Reshaping a nanobody against a putative quinol monooxygenase

The starting design is a nanobody (VHH) that sits on its target mainly through two loops, CDR2 and CDR3. The target is a putative quinol monooxygenase from Acholeplasma, possibly just one domain of it.

Target sequence: MNKFSLFGKFTVQEGKRDSMVEILLEAASSMKNLLECEIYLVNTSKDEPNTVYVYEVWSNENAHQESLTLE

Starting nanobody: QVQLQESGGGLVQAGGSLRLSCAASGTTLSNRGMGWYRQAPGKERELVAGIFPRNVQFYADSVKGRFTISRDNAKNTVYLQMNSLKPEDTAVYYCAVNLRFDYSDGVFPPYWGQGTQVTVSS

Folding the sequences together gives this model.
Amino acid sequence: MNKFSLFGKFTVQEGKRDSMVEILLEAASSMKNLLECEIYLVNTSKDEPNTVYVYEVWSNENAHQESLTLE
Amino acid sequence: QVQLQESGGGLVQAGGSLRLSCAASGTTLSNRGMGWYRQAPGKERELVAGIFPRNVQFYADSVKGRFTISRDNAKNTVYLQMNSLKPEDTAVYYCAVNLRFDYSDGVFPPYWGQGTQVTVSS
């Protein structure tokens, strides 16, 4: 398989999930400028009010690893 | 280049406290996710606390209520206040920068310090 996918979960302190979502959507906007970032989704559920999930698909692992050095 | 230097580790009795510091150079920390990880002998490295822009914080369940992460942007430094220490907290503690998530399978931030030993005696 040539694609590299990741699933991330973050449970933050009460009252801060919307702030974390904003941070992640800013990151997603920057990542979608990279051709190698094919999917970057931020998901929440009302059943888990302090939790956010991120699903990423990259064309290869090296591209993802290099993206970690971005601000 | 990003450089991180941890300090503040040492030997402490159970119930005691330590404050770890992570000073950064070569970058500004204020807009980045920062984390403290620990690795005990024979175990995998685990994220224990993280801090993000807008003061969003994460704590592992094993340290909630006992550890507090904070950041001093003027000093370009991140702290981990560790209270009510237990022998199980014994580990090398690492500071890391560009933390985005606690990903499930071996994905780690790209910039790390050298680590500082914390030993909690019973």

Numbering runs sequentially along each chain, without an antibody scheme. CDR2 lies against the target helix bearing Ser19, Met20 and Ile23 and the loop before it. CDR3 covers the target's strands and the stretch from His64 to Leu70, while CDR1 reaches target Glu71.

All structures and outcomes here come from computer prediction, not laboratory measurement. Each mutant is made from, and compared with, the best design so far, called the incumbent.

Q: What happens with threonine in place of Phe52, tyrosine in place of Val56 and glycine in place of Asn98?

A: The modelled interface deteriorates sharply, leaving no reliable pose. In CDR2, Phe52 and Val56 both pack on target Met20, while Asn98 in CDR3 hydrogen-bonds to the backbone of target Leu68 and Leu70. With both loops altered, no single mutation can be blamed.

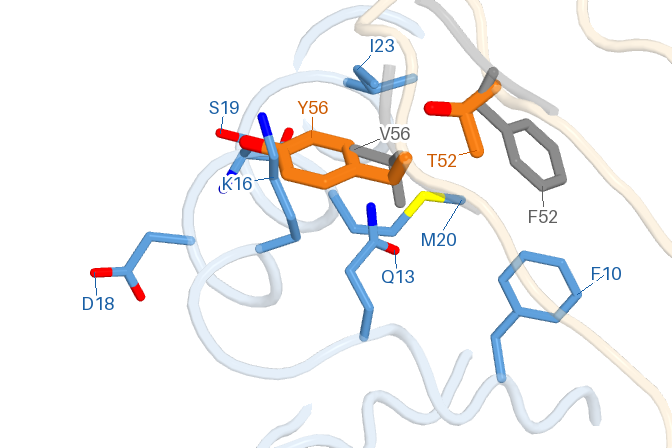
Tyr56 and Thr52 laid onto the earlier pose near target Phe10, Lys16 and Met20, with old side chains gray, new ones orange and target residues blue. These views use one predicted model apiece and draw its polar contacts as dashes; the discussion ignores those that don't recur across predictions.

Q: What about serine in place of Asp102 in CDR3?

A: Predicted binding is essentially unchanged, and the incumbent stays. Asp102 only grazes target Lys9 and Phe10; in a shifted pose, the serine grazes target Leu68. Neither seems to contribute much.

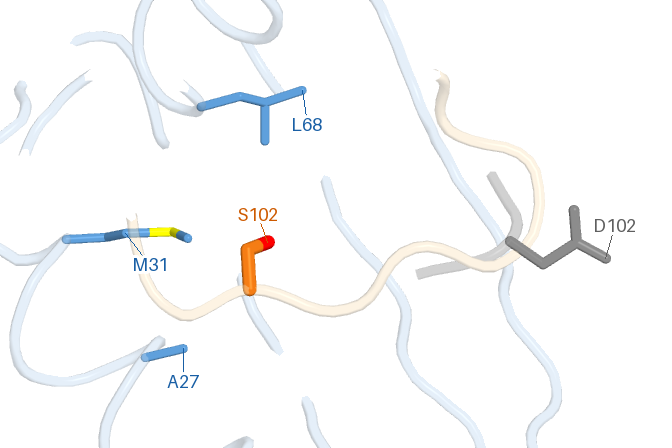
Serine in place of Asp102 near target Ala27, Met31 and Leu68, with the old binder laid onto the new pose.

Q: How does a mutant fare with glycine in place of Arg32, proline in place of Val56 and aspartate in place of Ser104?

A: It is predicted to weaken binding greatly and cannot be placed with confidence. Glycine removes CDR1's salt bridge to target Glu71. Proline may distort CDR2 where valine fits among target Val12, Lys16, Ser19 and Met20. Ser104 has little contact to lose, though its replacement adds a charge.

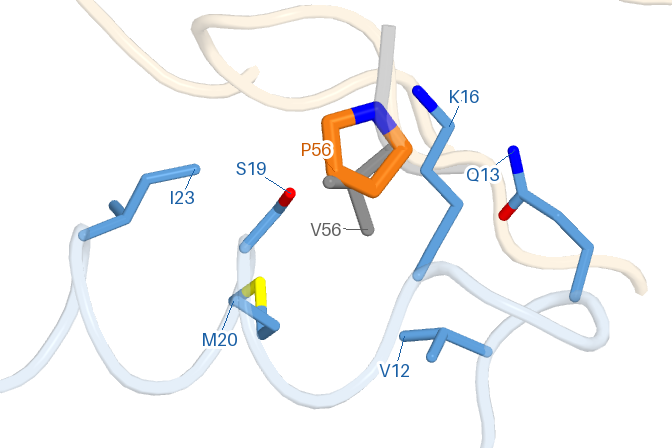
Proline in place of Val56, laid onto the earlier pose near target Val12, Lys16 and Met20.

Q: And isoleucine in place of Arg100, valine in place of Asp102 and serine in place of Tyr111?

A: The modelled interface deteriorates, and its pose is uncertain. Isoleucine lacks a side-chain donor to replace Arg100's hydrogen bond with the backbone of target Ser67, and serine offers less than Tyr111 for packing on target Thr69. Any of these CDR3 mutations could be responsible.

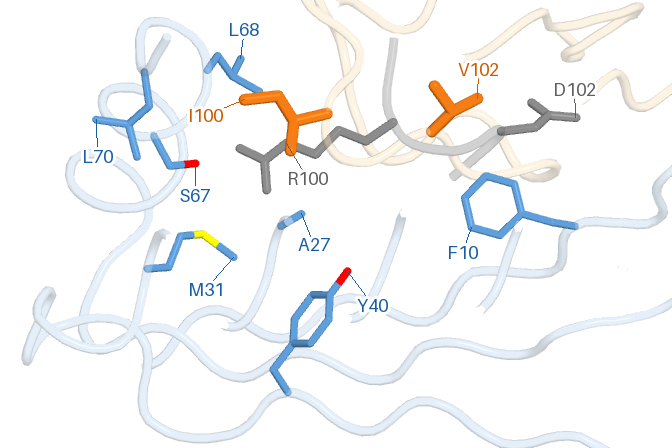
Ile100 and Val102 with target Phe10, Met31, Ser67 and Leu68.

Q: What follows from histidine in place of Thr27, aspartate in place of Arg54 and phenylalanine in place of Pro110?

A: Predicted binding weakens greatly, with no dependable pose. Arg54 in CDR2 forms salt bridges with target Glu22 and Glu26, which would probably repel aspartate. However, Pro110's packing on target Leu68 and Thr69 is also at stake. Thr27 lies at the fringe.

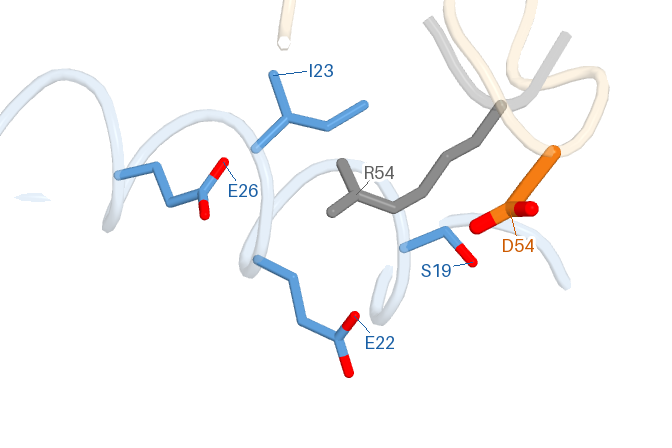
Aspartate in place of Arg54, with target Ser19, Glu22, Ile23 and Glu26.

Q: What does asparagine in place of Arg100 do alone?

A: It causes a large deterioration in the modelled interface, and no convincing pose emerges. Arginine both packs on target Leu68 and reaches the backbone of target Ser67. Asparagine can donate hydrogen bonds but is probably too short to do both jobs.

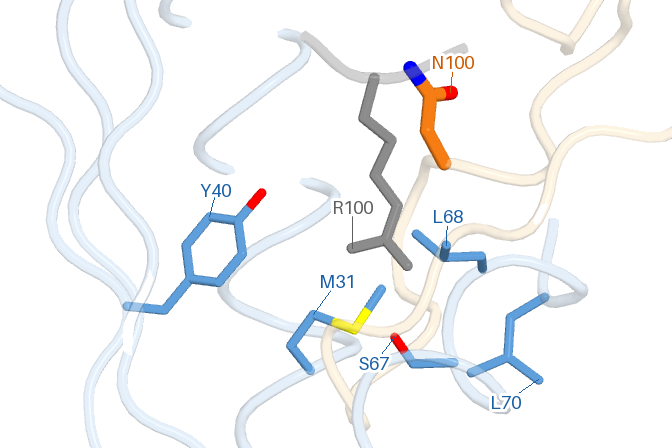
Asparagine in place of Arg100, laid onto the earlier pose near target Ser67, Leu68 and Leu70.

Q: How about tryptophan in place of Phe52, tyrosine in place of Phe101 and histidine in place of Tyr111?

A: The modelled interface holds level, so the incumbent remains. Trp52 keeps the packing on target Phe10 and Met20. Tyr101 leaves target Leu24 and Val54 and hydrogen-bonds to target Glu56 and His64, but binder Tyr103 loses its own bond to Glu56. His111 only brushes target Thr69. Gains and losses appear to cancel.

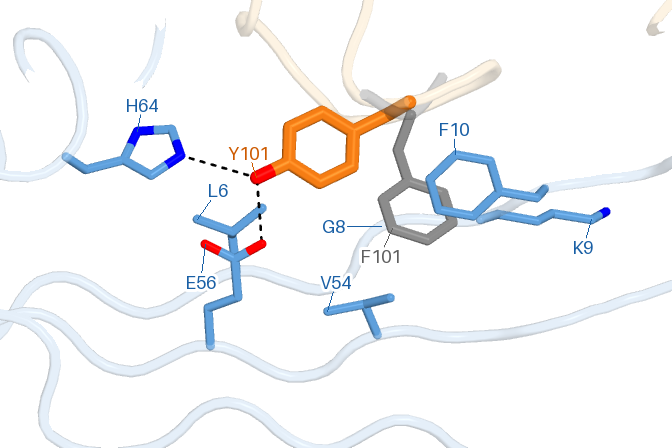
Tyrosine in place of Phe101, with target Leu6, Phe10, Glu56 and His64.

Q: What comes of isoleucine in place of Phe52, glycine in place of Val56 and isoleucine in place of Phe101?

A: Binding is predicted to weaken greatly, and the placement becomes unreliable. Phe101 normally packs on target Gly8, Phe10, Leu24 and Val54. Losing that ring along with the valine side chain plausibly leaves hydrophobic surface unfilled, though the three effects cannot be separated.

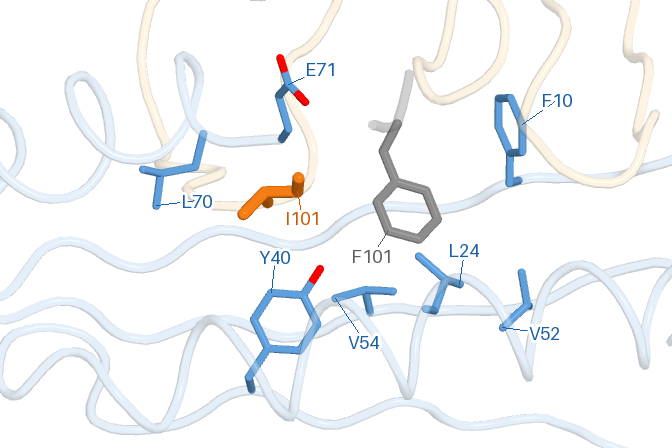
Isoleucine in place of Phe101, laid onto the earlier pose near target Phe10, Leu24 and Val54.

Q: What is the effect of leucine in place of Ser104 in CDR3?

A: The modelled interface improves, making this mutant the incumbent. Serine scarcely meets target Phe7, whereas leucine packs on target Gly8, Phe10 and Val54, a nonpolar patch on the strands. The pose also shifts, and binder Leu99 gains a backbone hydrogen bond with target Leu68, so the benefit may extend beyond local packing.

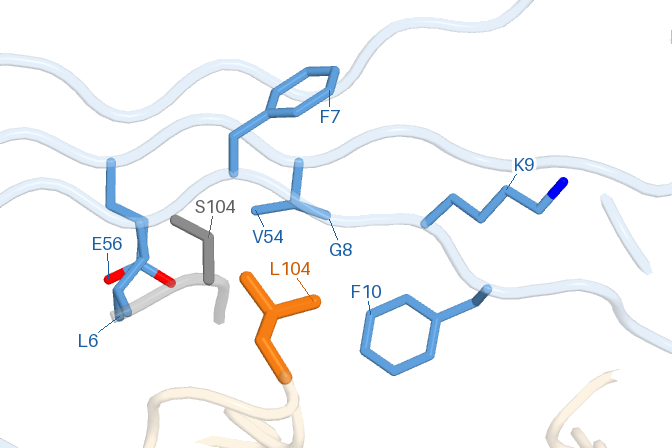
Leucine in place of Ser104 near target Gly8, Phe10 and Val54, with the old binder laid onto the new pose.

Q: What about threonine in place of Arg54?

A: A steep drop in predicted binding follows, without a trustworthy pose. The incumbent's arginine forms a salt bridge with target Glu22, packs on target Ile23 and makes a backbone hydrogen bond to target Lys16. Threonine probably lacks the reach and charge that this acidic helix face favors.

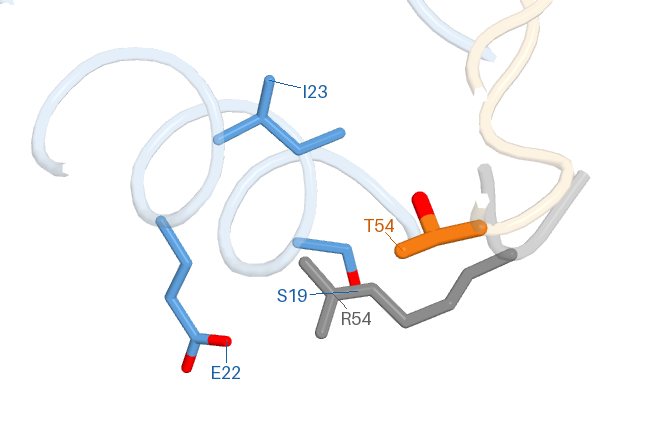
Threonine in place of Arg54, with target Ser19, Glu22 and Ile23.

Q: What happens with aspartate in place of Asn55, threonine in place of Gln57 and serine in place of Leu104?

A: The combination is predicted to strengthen binding and becomes the incumbent. In CDR2, Asp55 keeps a backbone hydrogen bond to target Gln13, while Thr57 trades packing and one backbone bond for a side-chain hydrogen bond there. The restored Ser104 gives up leucine's packing but now hydrogen-bonds to target Glu56. Binder Arg54 also regains its salt bridge with target Glu26. The credit belongs to the set.

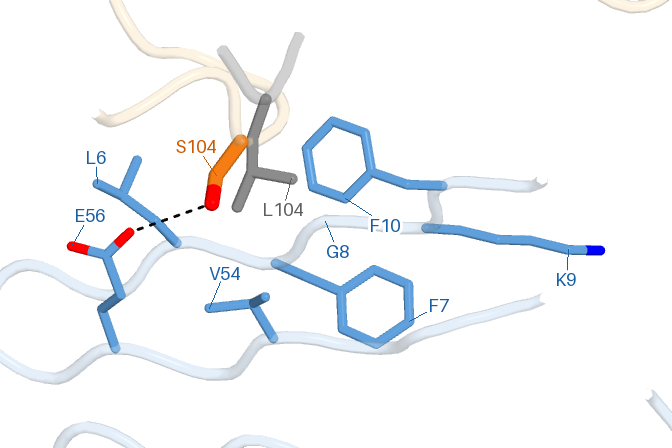
Serine in place of Leu104, with target Gly8, Phe10, Val54 and Glu56.

Q: How does arginine in place of Leu99 fare in CDR3?

A: The modelled interface deteriorates markedly. Arginine keeps leucine's contacts with target Leu68, Thr69 and Glu71 and adds a salt bridge to Glu71. But binder Phe101 comes away from target Met20 and Leu24, and binder Arg100 from target Trp58. That lost packing may outweigh the new charge pair.

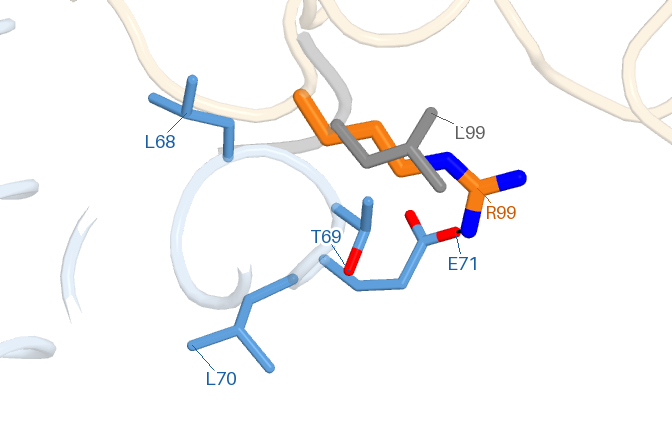
Arginine in place of Leu99, with target Leu68, Thr69 and Glu71.

Q: And arginine in place of Pro53 in CDR2?

A: Predicted binding weakens. Arginine still packs on target Ile23 and gains a salt bridge with target Glu26, so the contacts do not explain the loss. Proline's rigidity may help shape the loop.

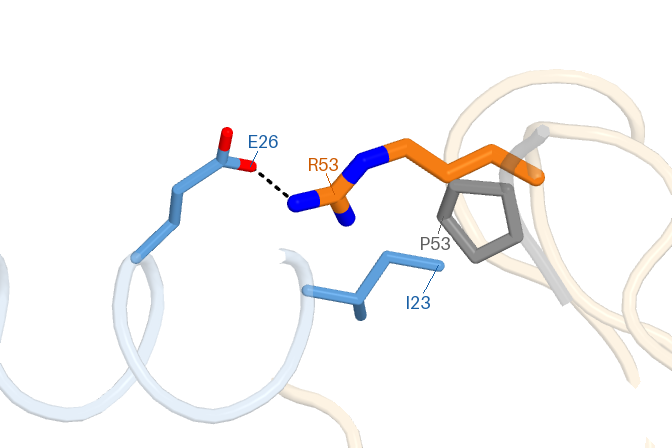
Arginine in place of Pro53, with target Ile23 and Glu26.

Q: What results from threonine in place of Asp55, serine in place of Asp102 and glutamine in place of Pro110?

A: The modelled interface suffers a large deterioration. Thr55 keeps the backbone bond to target Gln13. Ser102 removes a like-charge clash with target Glu56 but loses the hydrogen bond Asp102 now makes to target His64. Both Ser102 and Gln110 give up packing on target Leu68, and binder Phe101 leaves target Met20, suggesting a looser CDR3.

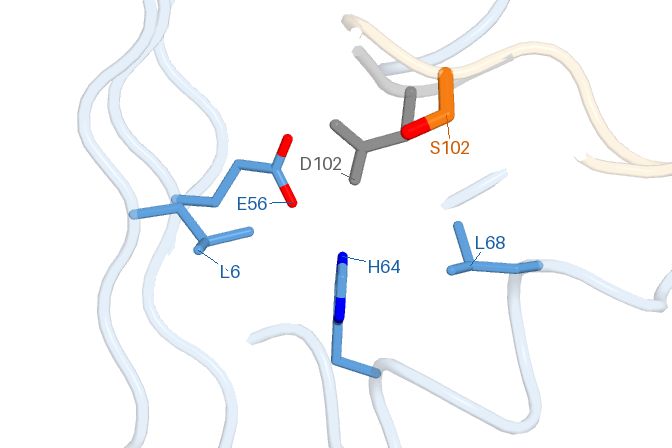
Serine in place of Asp102, with target Glu56, His64 and Leu68.

Q: What does tryptophan in place of Tyr103 do in CDR3?

A: It makes no appreciable difference to predicted binding and is not kept. Both rings pack on target Phe10, so the extra bulk apparently adds little.

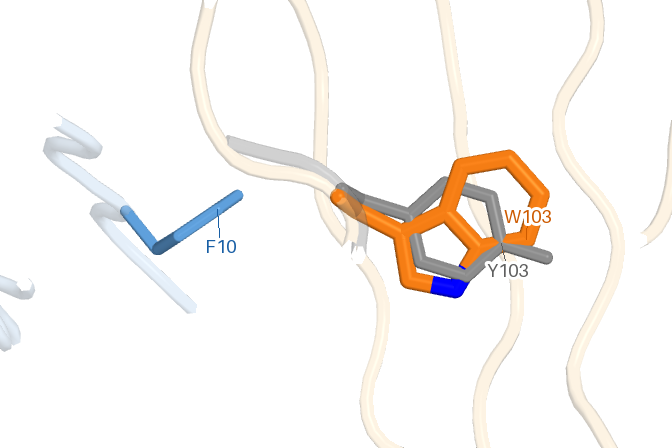
Tryptophan in place of Tyr103, with target Phe10.

Q: How about leucine in place of Asp55?

A: The modelled interface deteriorates severely, with no credible pose. Asp55 bonds to target Gln13 through backbone atoms, so lost side-chain contacts are no obvious explanation. Aspartate and asparagine readily adopt tight-turn geometries, which CDR2 may need here.

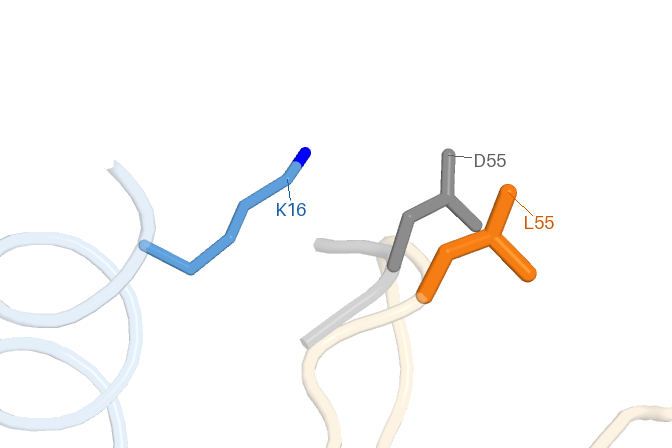
Leucine in place of Asp55, with target Lys16.

Q: And tyrosine in place of Asp55?

A: This is also predicted to weaken binding greatly, leaving the pose unresolved. Like leucine, the large ring may disturb the turn that meets target Gln13.

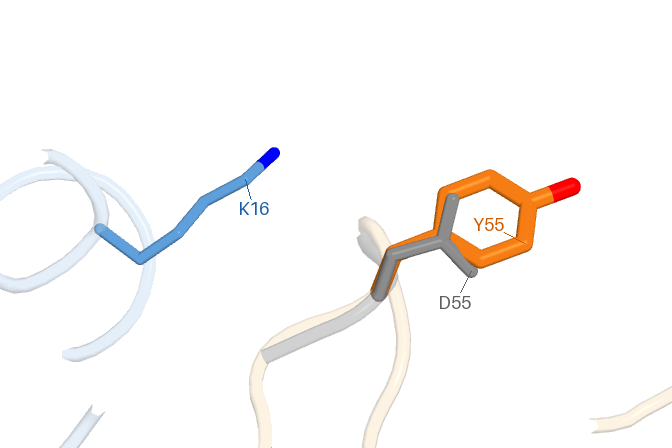
Tyrosine in place of Asp55, with target Lys16.

Q: What happens with alanine in place of Phe52?

A: The modelled interface improves, and the mutant becomes the incumbent. Phenylalanine packs on target Met20, alanine on target Ile23. Binder Thr57 gains a backbone-to-backbone hydrogen bond with target Gln13 and binder Phe58 packs on target Val12, although Arg54 loses its contacts with target Lys16, Ser19 and Glu22. Removing the ring may let CDR2 settle more snugly.

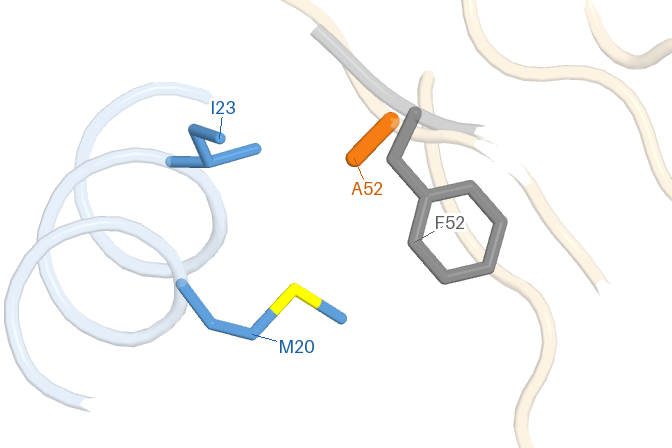
Alanine in place of Phe52, with target Met20 and Ile23.

This last incumbent is the best design overall, with a confidently modelled interface and predicted binding far stronger than at the start. It carries Ala52, Asp55 and Thr57, with position 104 back at serine.

Final nanobody: QVQLQESGGGLVQAGGSLRLSCAASGTTLSNRGMGWYRQAPGKERELVAGIAPRDVTFYADSVKGRFTISRDNAKNTVYLQMNSLKPEDTAVYYCAVNLRFDYSDGVFPPYWGQGTQVTVSS

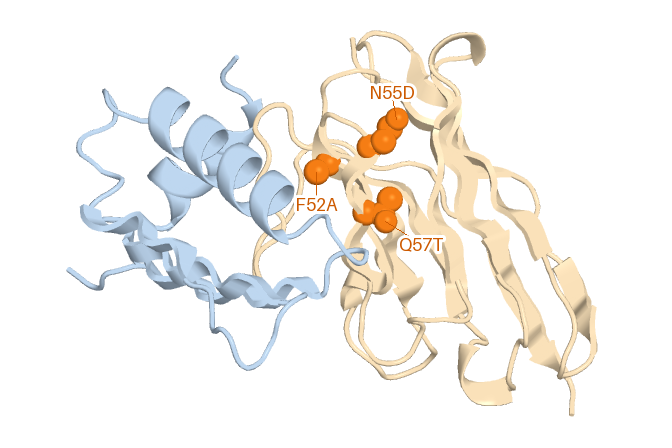
The final complex, with the target pale blue, the binder pale orange and side chains that differ from the start as orange spheres.

For this target, the predictions favor hydrophobic cover of its Phe10, Met20, Ile23 and Leu24, supplied by binder Val56, Phe58, Phe101 and an aromatic at 103. In CDR2 they favor small alanine at 52, proline at 53, arginine at 54 facing the acidic helix, aspartate or asparagine at 55, and hydrogen bonds from 57 to target Gln13. In CDR3 they favor Leu99 and Pro110 against target Leu68 and Thr69, and a long arginine at 100. They disfavor shortening Arg54 or Arg100, putting bulky hydrophobic residues at 55, and adding arginine at 53 or 99, even though it gains a salt bridge.